# Editing a helical minibinder against a bacterial deaminase domain

A phenylalanine on a strand of the target, its ring within reach of the binder's first helix, was the landmark of this site. Around it lay other nonpolar side chains, bordered by glutamates and lysines. The target was a bacterial deaminase domain-containing protein, possibly a single domain of it, and the binder was an 88-residue minibinder with three helices. Every structure and outcome here was predicted by computation, and none was measured.

Target sequence: MKELRGNLSSKYKKSGNFAVAEVDVSGISKSEFYAQSSINELKGSLEHKVPDISLQPENPMFKATEAVGKNGFNYLRNTDTEYKILNDIASRLGDNTQASGRIKLFTELDTCDSCNKVIAEFAAKYKNIELEVVHNNGNRIIP

Starting binder: SERRRREEDRRFMLFGKLLGDRAFFMAMAEQKLSPRTRRIADRIDRIHARVRRNASPAEIERALAAMRREKERLERVIEEQLAEAANN

Predicted complex (target, then binder):
Amino acid sequence: MKELRGNLSSKYKKSGNFAVAEVDVSGISKSEFYAQSSINELKGSLEHKVPDISLQPENPMFKATEAVGKNGFNYLRNTDTEYKILNDIASRLGDNTQASGRIKLFTELDTCDSCNKVIAEFAAKYKNIELEVVHNNGNRIIP
Amino acid sequence: SERRRREEDRRFMLFGKLLGDRAFFMAMAEQKLSPRTRRIADRIDRIHARVRRNASPAEIERALAAMRREKERLERVIEEQLAEAANN
Repeated sequence: MKELRGNLSSKYKKSGNFAVAEVDVSGISKSEFYAQSSINELKGSLEHKVPDISLQPENPMFKATEAVGKNGFNYLRNTDTEYKILNDIASRLGDNTQASGRIKLFTELDTCDSCNKVIAEFAAKYKNIELEVVHNNGNRIIP
Repeated sequence: SERRRREEDRRFMLFGKLLGDRAFFMAMAEQKLSPRTRRIADRIDRIHARVRRNASPAEIERALAAMRREKERLERVIEEQLAEAANN
């Protein structure tokens, strides 16, 4: 009972990272992509009722890597929001490296070394897409 | 201008955060979603979908406020449902 009385909004403030991307790219009709580091899959009725949130890719084009966290240990960064959004976009583009346009990706928290690698690989593959990453200076957005 | 750009970026992040929070609340309810929670989540989606590309600042702030209210309502309903399940 006590564990269930917590403010759900406060729990989101303390866990995970959130990102959103504005996408204007040839060949992609979806203009906004969303991800949350704690949401990696959806099941059943949720698949049809939650907005198009980018989930953990089954066959990622850009693989996550282990990165040293602030605790000094390496761990696989395969739930990061940038990783999920960029792989979702890439899954729609495939080998269409001529795709052109702009992506503006906003993230609450700073990117890690693993995510910076994914960003670089995405940009290297889709050379005609201008990718901009904007941080909220490590501060959570309070809606 | 730079100020206008920063404000536009912040608004875009606020919309994304409200949609993400809705998804996170639904995932935390995990086992069973009532039709009531589904209807509230659908309303949040509909408010966001109605925001036109050329919406005025006032229209954007009204949409954000409406989504905020529905998110808070969704949170309360889910907390009530979790409390009821713990009693059964």

That landmark, target Phe106, initially touched binder Asp9, Phe12 and Met13. Each variant was made by editing the running best, beginning with the starting binder, and was compared with it.

## 1. G20P

Binder Gly20, in helix 1, grazed target Phe18. With proline there, the modelled interaction got much weaker, and the edit was dropped. The binder could no longer be placed reliably on the target. Proline lacks the backbone NH that a helix uses for hydrogen bonding, so it may have distorted the main binding helix, besides adding bulk.

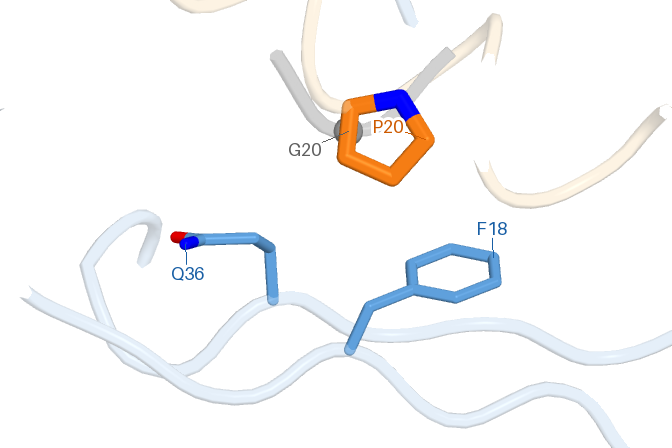
G20P near target Phe18 and Gln36, with the old side chain in gray, the new one in orange and target residues in blue. Each close-up shows one of several predicted models, with close polar atoms joined by dashes; only those that persist from model to model count as bonds in the text.

## 2. K71Y

Binder Lys71, in helix 3, made only a glancing contact with target Pro143. The edit was predicted to improve binding and became the running best. Tyr71 lay against target Tyr12, plausibly because a ring offered that aromatic side chain a broader partner than lysine could.

The binder also shifted. Its Arg22 hydrogen-bonded to the backbone of target Lys49, its Glu30 did so to target Ser45, and its Phe24 met target Ser15. Helix 1 gave up contacts with target Pro143 and Ile53.

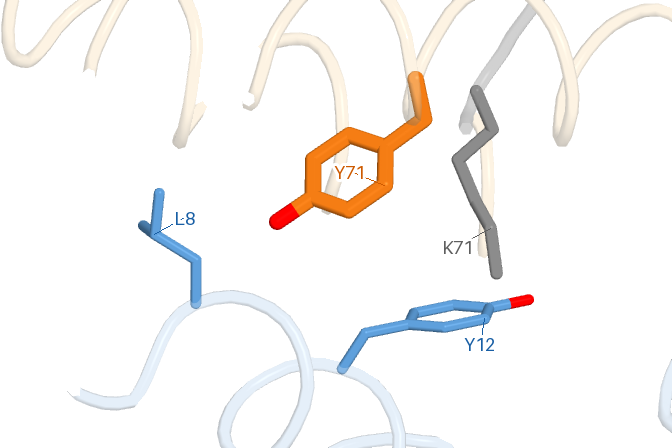
K71Y beside target Leu8 and Tyr12, with the old binder laid onto the new pose.

## 3. F12M and Q31E

In helix 1, binder Phe12 covered target Val20, Ala21, Glu22, Glu32 and Phe106, while binder Gln31 had no lasting partner. The pair was computed to be highly favorable, and both edits were carried forward.

Met12 retained target Val20, Glu22 and Phe106, and binder Glu31 just reached target Lys11. Binder Met13 gained target Val134, and binder Tyr71 hydrogen-bonded to the backbone of target Leu8. Flexible methionine may have seated the helix better, and glutamate suited a nearby lysine, but their contributions could not be separated.

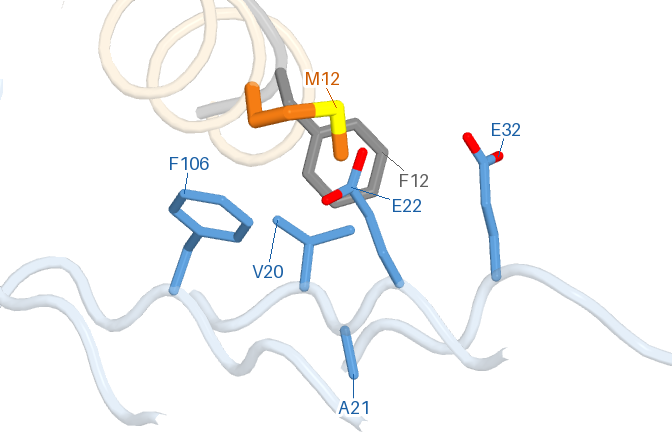
F12M among target Val20, Ala21, Glu22, Glu32 and Phe106.

## 4. M26L

Binder Met26, in helix 1, brushed target Leu46 and Lys49. Predicted binding stayed about the same, so the running best stood. Leu26 rested on target Lys49, and binder Leu64 met target Pro143. Either nonpolar side chain could probably lie along the lysine's hydrocarbon stem.

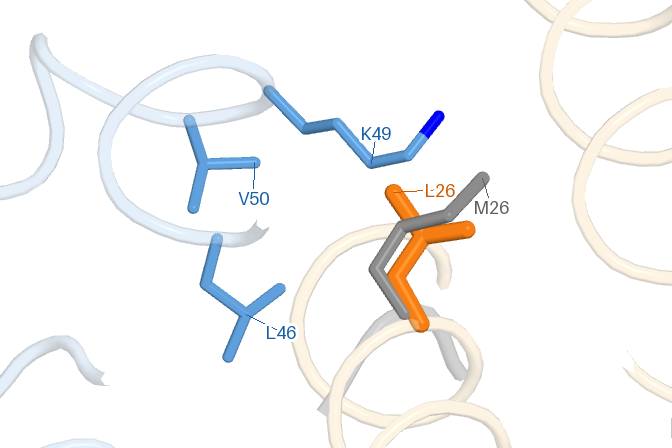
M26L near target Leu46, Lys49 and Val50.

## 5. R10T

Binder Arg10 sat in helix 1 without a consistent target contact. The edit was computed to be neutral and was not kept. Thr10 found no partner either, which likely explained the indifference. Elsewhere, binder Leu64 gained target Pro143, while binder Tyr71 lost its hydrogen bond to the target backbone.

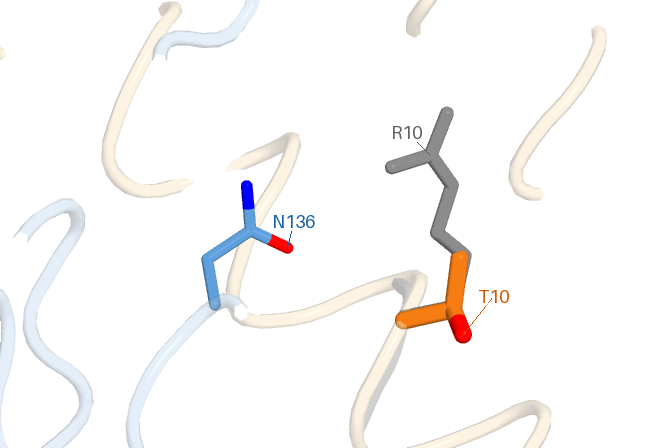
R10T shown with target Asn136.

## 6. F15R and M26L

Binder Phe15, in helix 1, skimmed target Glu32, and binder Met26 lightly touched target Leu46 and Lys49. The modelled interaction got stronger, and this variant became the running best with both edits.

Arg15 lay against target Glu32 and formed a salt bridge with it. Binder Leu26 again met target Lys49, and binder Met13 added target Thr107. Because M26L alone had been neutral on the same background, the gain probably came from F15R, which gave an acidic side chain a positive partner in place of a nonpolar ring.

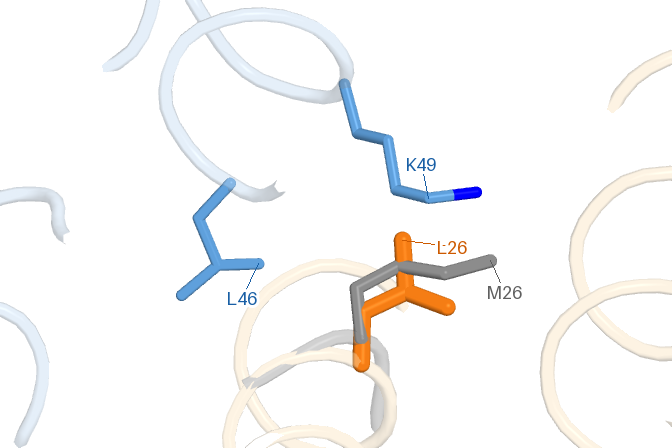
M26L beside target Leu46 and Lys49.

## 7. M13F and L19K

In helix 1, binder Met13 nestled among target Phe18, Phe106, Thr107, Val134, His135 and Asn136, while binder Leu19 leaned on target Tyr34. Together the edits were predicted to impair binding severely, and they were discarded.

Phe13 touched target Phe18, Glu108 and Asn136 but missed the rest of methionine's patch. Binder Lys19 kept target Tyr34 and formed a salt bridge with target Glu32, against which binder Arg15 no longer packed. The rigid ring may have fitted poorly, or the lysine may have competed with the arginine. A new salt bridge was not enough to save the variant.

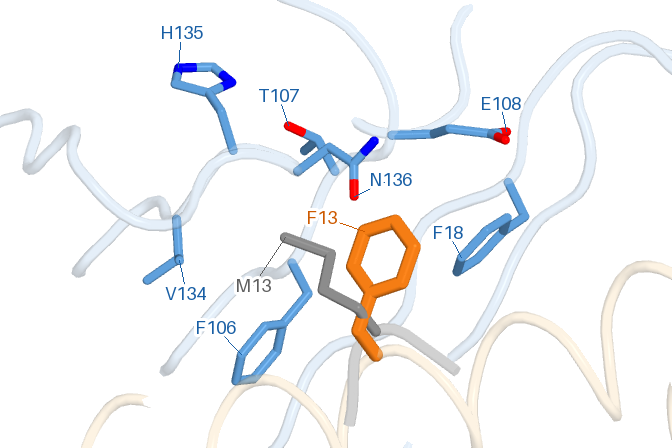
M13F among target Phe18, Phe106, Thr107, Glu108, Val134, His135 and Asn136.

## 8. D45H

Binder Asp45, in helix 2, formed a salt bridge with target Lys49. Replacing it left the modelled interaction essentially unchanged, and the running best remained. His45 had no stable contact, suggesting that the bridge had been worth little, as is common for ion pairs exposed to water.

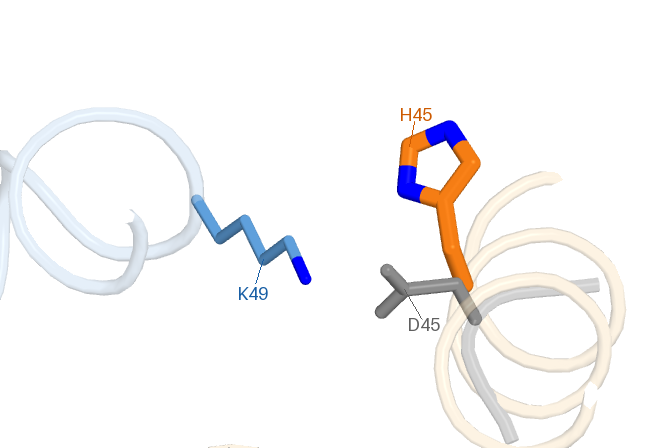
D45H shown with target Lys49.

## 9. E79A

Binder Glu79, in helix 3, had no persistent contact with the target. Alanine made no appreciable difference to predicted binding and was not adopted. It just grazed target Leu8, probably burying too little surface to matter.

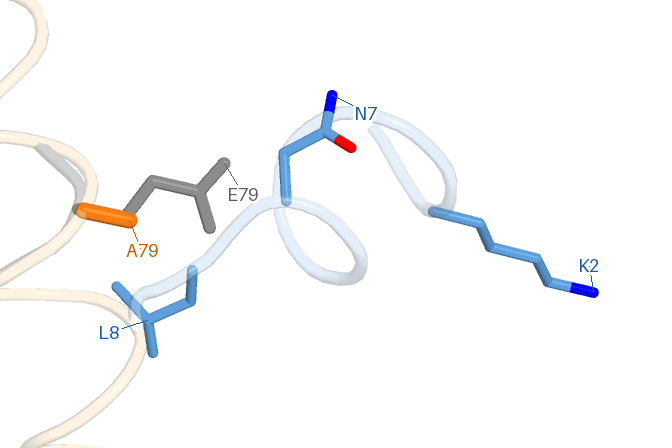
E79A near target Lys2, Asn7 and Leu8.

## 10. G20I and F24T

In helix 1, binder Gly20 now lightly touched target Tyr34 and Gln36, and binder Phe24 rested on target Ser15 and Ser38. This combination was computed to be strongly unfavorable and was rejected.

Ile20 pressed against target Phe18, Tyr34 and Pro51, binder Thr24 met target Tyr12, and the binder moved. Its Glu30 gained a salt bridge to target Lys49, but its Leu26 lost that lysine and its Met13 lost target Val134. Taken with G20P, this suggested that position 20 had little room for a side chain, although F24T could have contributed.

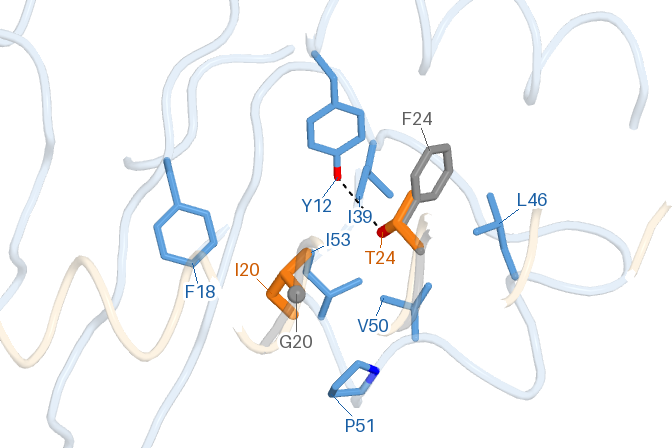
G20I and F24T near target Tyr12, Phe18, Ile39 and Pro51, with the old binder laid onto the new pose.

## 11. E75I

Binder Glu75, in helix 3, made slight contact with target Leu8. The modelled interaction held level, and the edit was set aside. Ile75 settled against target Tyr12 while binder Met28 lost target Lys11, so the gain and loss may have cancelled.

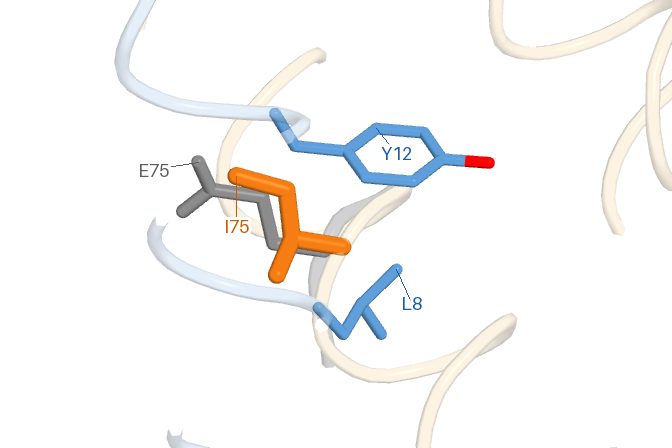
E75I beside target Leu8 and Tyr12.

## 12. D45N and E75D

Binder Asp45 paired with the charge of target Lys49, and binder Glu75 brushed target Leu8. The variant was computed to be about as favorable as the running best, which was retained.

Asn45 only grazed the lysine, again suggesting a dispensable salt bridge. Binder Asp75, Tyr71 and Leu74 gathered on target Leu8, and binder Arg68 reached target Tyr12. However, binder Leu26 and Met28 lost target Lys49 and Lys11, respectively. Helix 3 seemed to gain contact at the expense of helix 1.

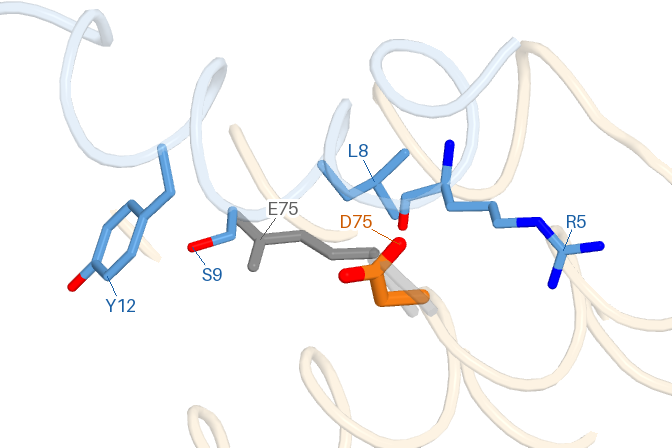
E75D near target Arg5, Leu8, Ser9 and Tyr12.

## 13. F24A and E75M

Binder Phe24 lay over target Ser15 and Ser38, while binder Glu75 scarcely reached target Leu8. Predicted binding hardly moved, and neither edit was kept.

Ala24 touched target Gln36, binder Met75 spanned target Leu8 and Tyr12, and binder Met28 again lost target Lys11. Unless methionine compensated for its removal, the ring at position 24 appeared unnecessary. That pointed toward G20I as the likelier problem in variant 10.

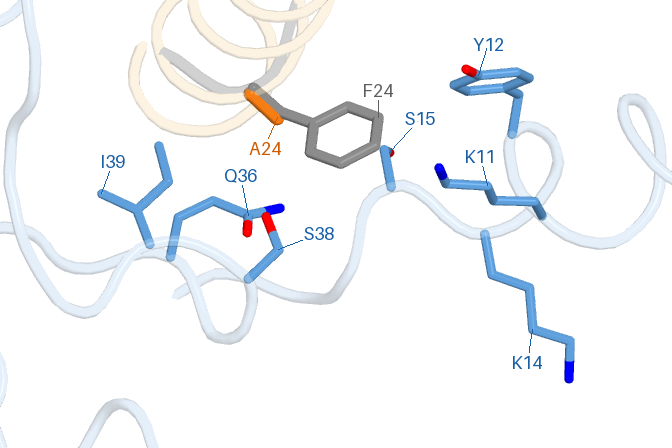
F24A among target Lys11, Tyr12, Ser15, Gln36 and Ser38.

## 14. L14F and L19N

In helix 1, binder Leu14 contacted target Ile141, and binder Leu19 contacted target Tyr34. The modelled interaction became far weaker, so both leucines stayed.

Each new side chain kept its predecessor's partner, although binder Arg15 stopped packing against target Glu32. The contacts did not fully explain so large a loss. As in variant 7, a polar residue had replaced binder Leu19, hinting that the tyrosine preferred a nonpolar neighbor, but the bulk of binder Phe14 remained a possible cause.

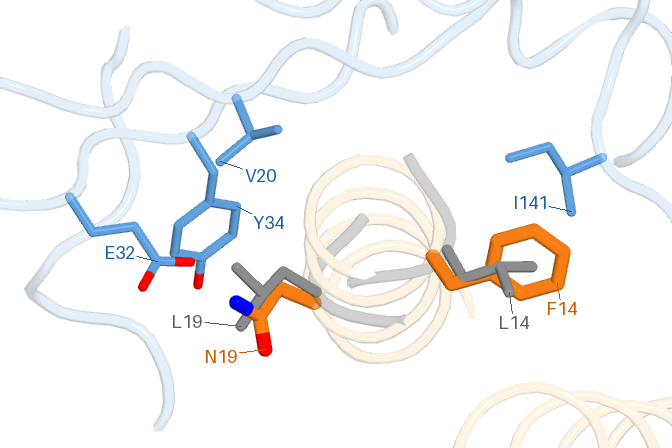
L14F and L19N with target Val20, Glu32, Tyr34 and Ile141.

## 15. A65L

Binder Ala65, in helix 3, sat at the fringe of target Pro143. The edit was predicted neither to improve nor to impair binding, and it was left out. Leu65 only skimmed target Met1, Leu4 and Pro143, apparently finding no pocket to fill. Binder Arg68 gained target Tyr12, while binder Glu31 lost its salt bridge with target Lys11.

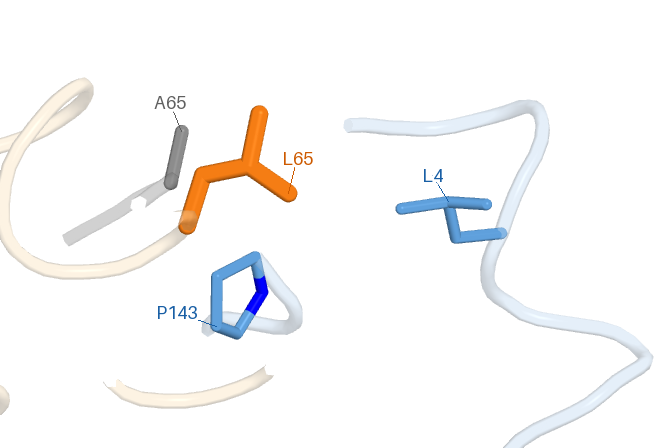
A65L near target Leu4 and Pro143.

## 16. Y71H

Binder Tyr71 rested against target Tyr12. With histidine, the computed interaction was much the same, and tyrosine was retained. His71 hydrogen-bonded to the backbone of target Tyr12 and, along with binder Glu75, touched target Lys13, while binder Met28 lost target Lys11. The smaller ring may have made up in polar contact what it gave up in packing.

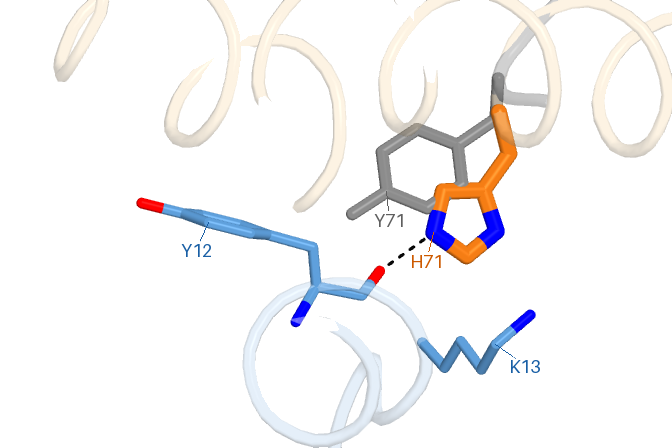
Y71H beside target Tyr12 and Lys13.

## 17. R5N

Binder Arg5, early in helix 1, held its positive charge close to that of target Lys104. The edit came out neutral in the prediction and was not carried forward. Asn5 removed the like-charge pairing but made no lasting contact. Any repulsion had probably been mild, since both long side chains could turn toward water.

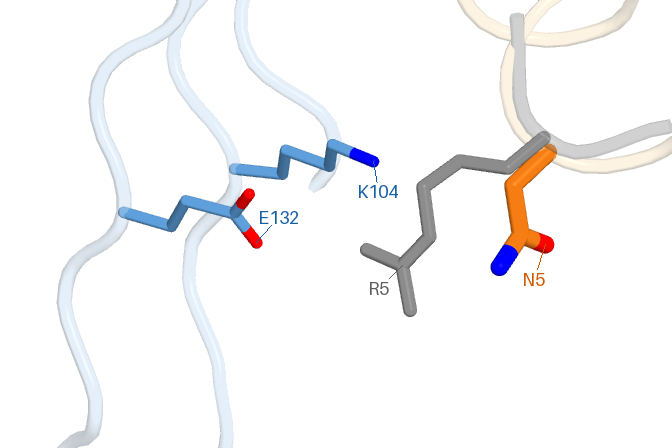
R5N shown with target Lys104 and Glu132.

## The overall best and what the target favored

Variant 6 was the overall best, carrying F12M, F15R, M26L, Q31E and K71Y. Its modelled interaction was far stronger than that of the starting binder, and its interface was predicted with confidence.

Final binder: SERRRREEDRRMMLRGKLLGDRAFFLAMAEEKLSPRTRRIADRIDRIHARVRRNASPAEIERALAAMRREYERLERVIEEQLAEAANN

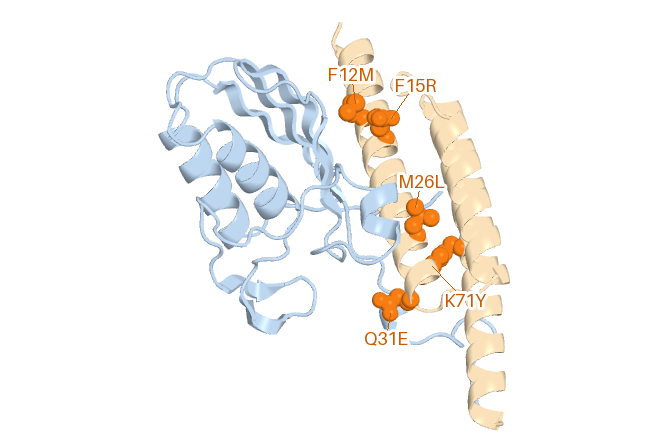
The whole final complex, with the target in pale blue, the binder in pale orange and side chains that differ from the start as orange spheres.

The predictions favored a first helix lying closely across the target's strands. Flexible methionines at binder positions 12 and 13 covered the patch around target Phe106, leucines at 14 and 19 met target Ile141 and Tyr34, and glycine occupied position 20. Complementary charges bordered this core, with the best support for binder Arg15 against target Glu32. Binder Asp9 and Lys17 also paired with target Lys104 and Glu108, though neither was varied. On helix 3, the predictions favored an aromatic residue at position 71, tyrosine or histidine, beside target Tyr12.

They argued against proline, and probably bulk, at binder position 20. Polar residues at 19 and phenylalanine at 13 or 14 also looked worth avoiding, although these were seen only in pairs. Binder positions 5, 10, 26, 45, 65, 75 and 79 tolerated the substitutions tried, and extra contact at those margins brought no predicted gain by itself.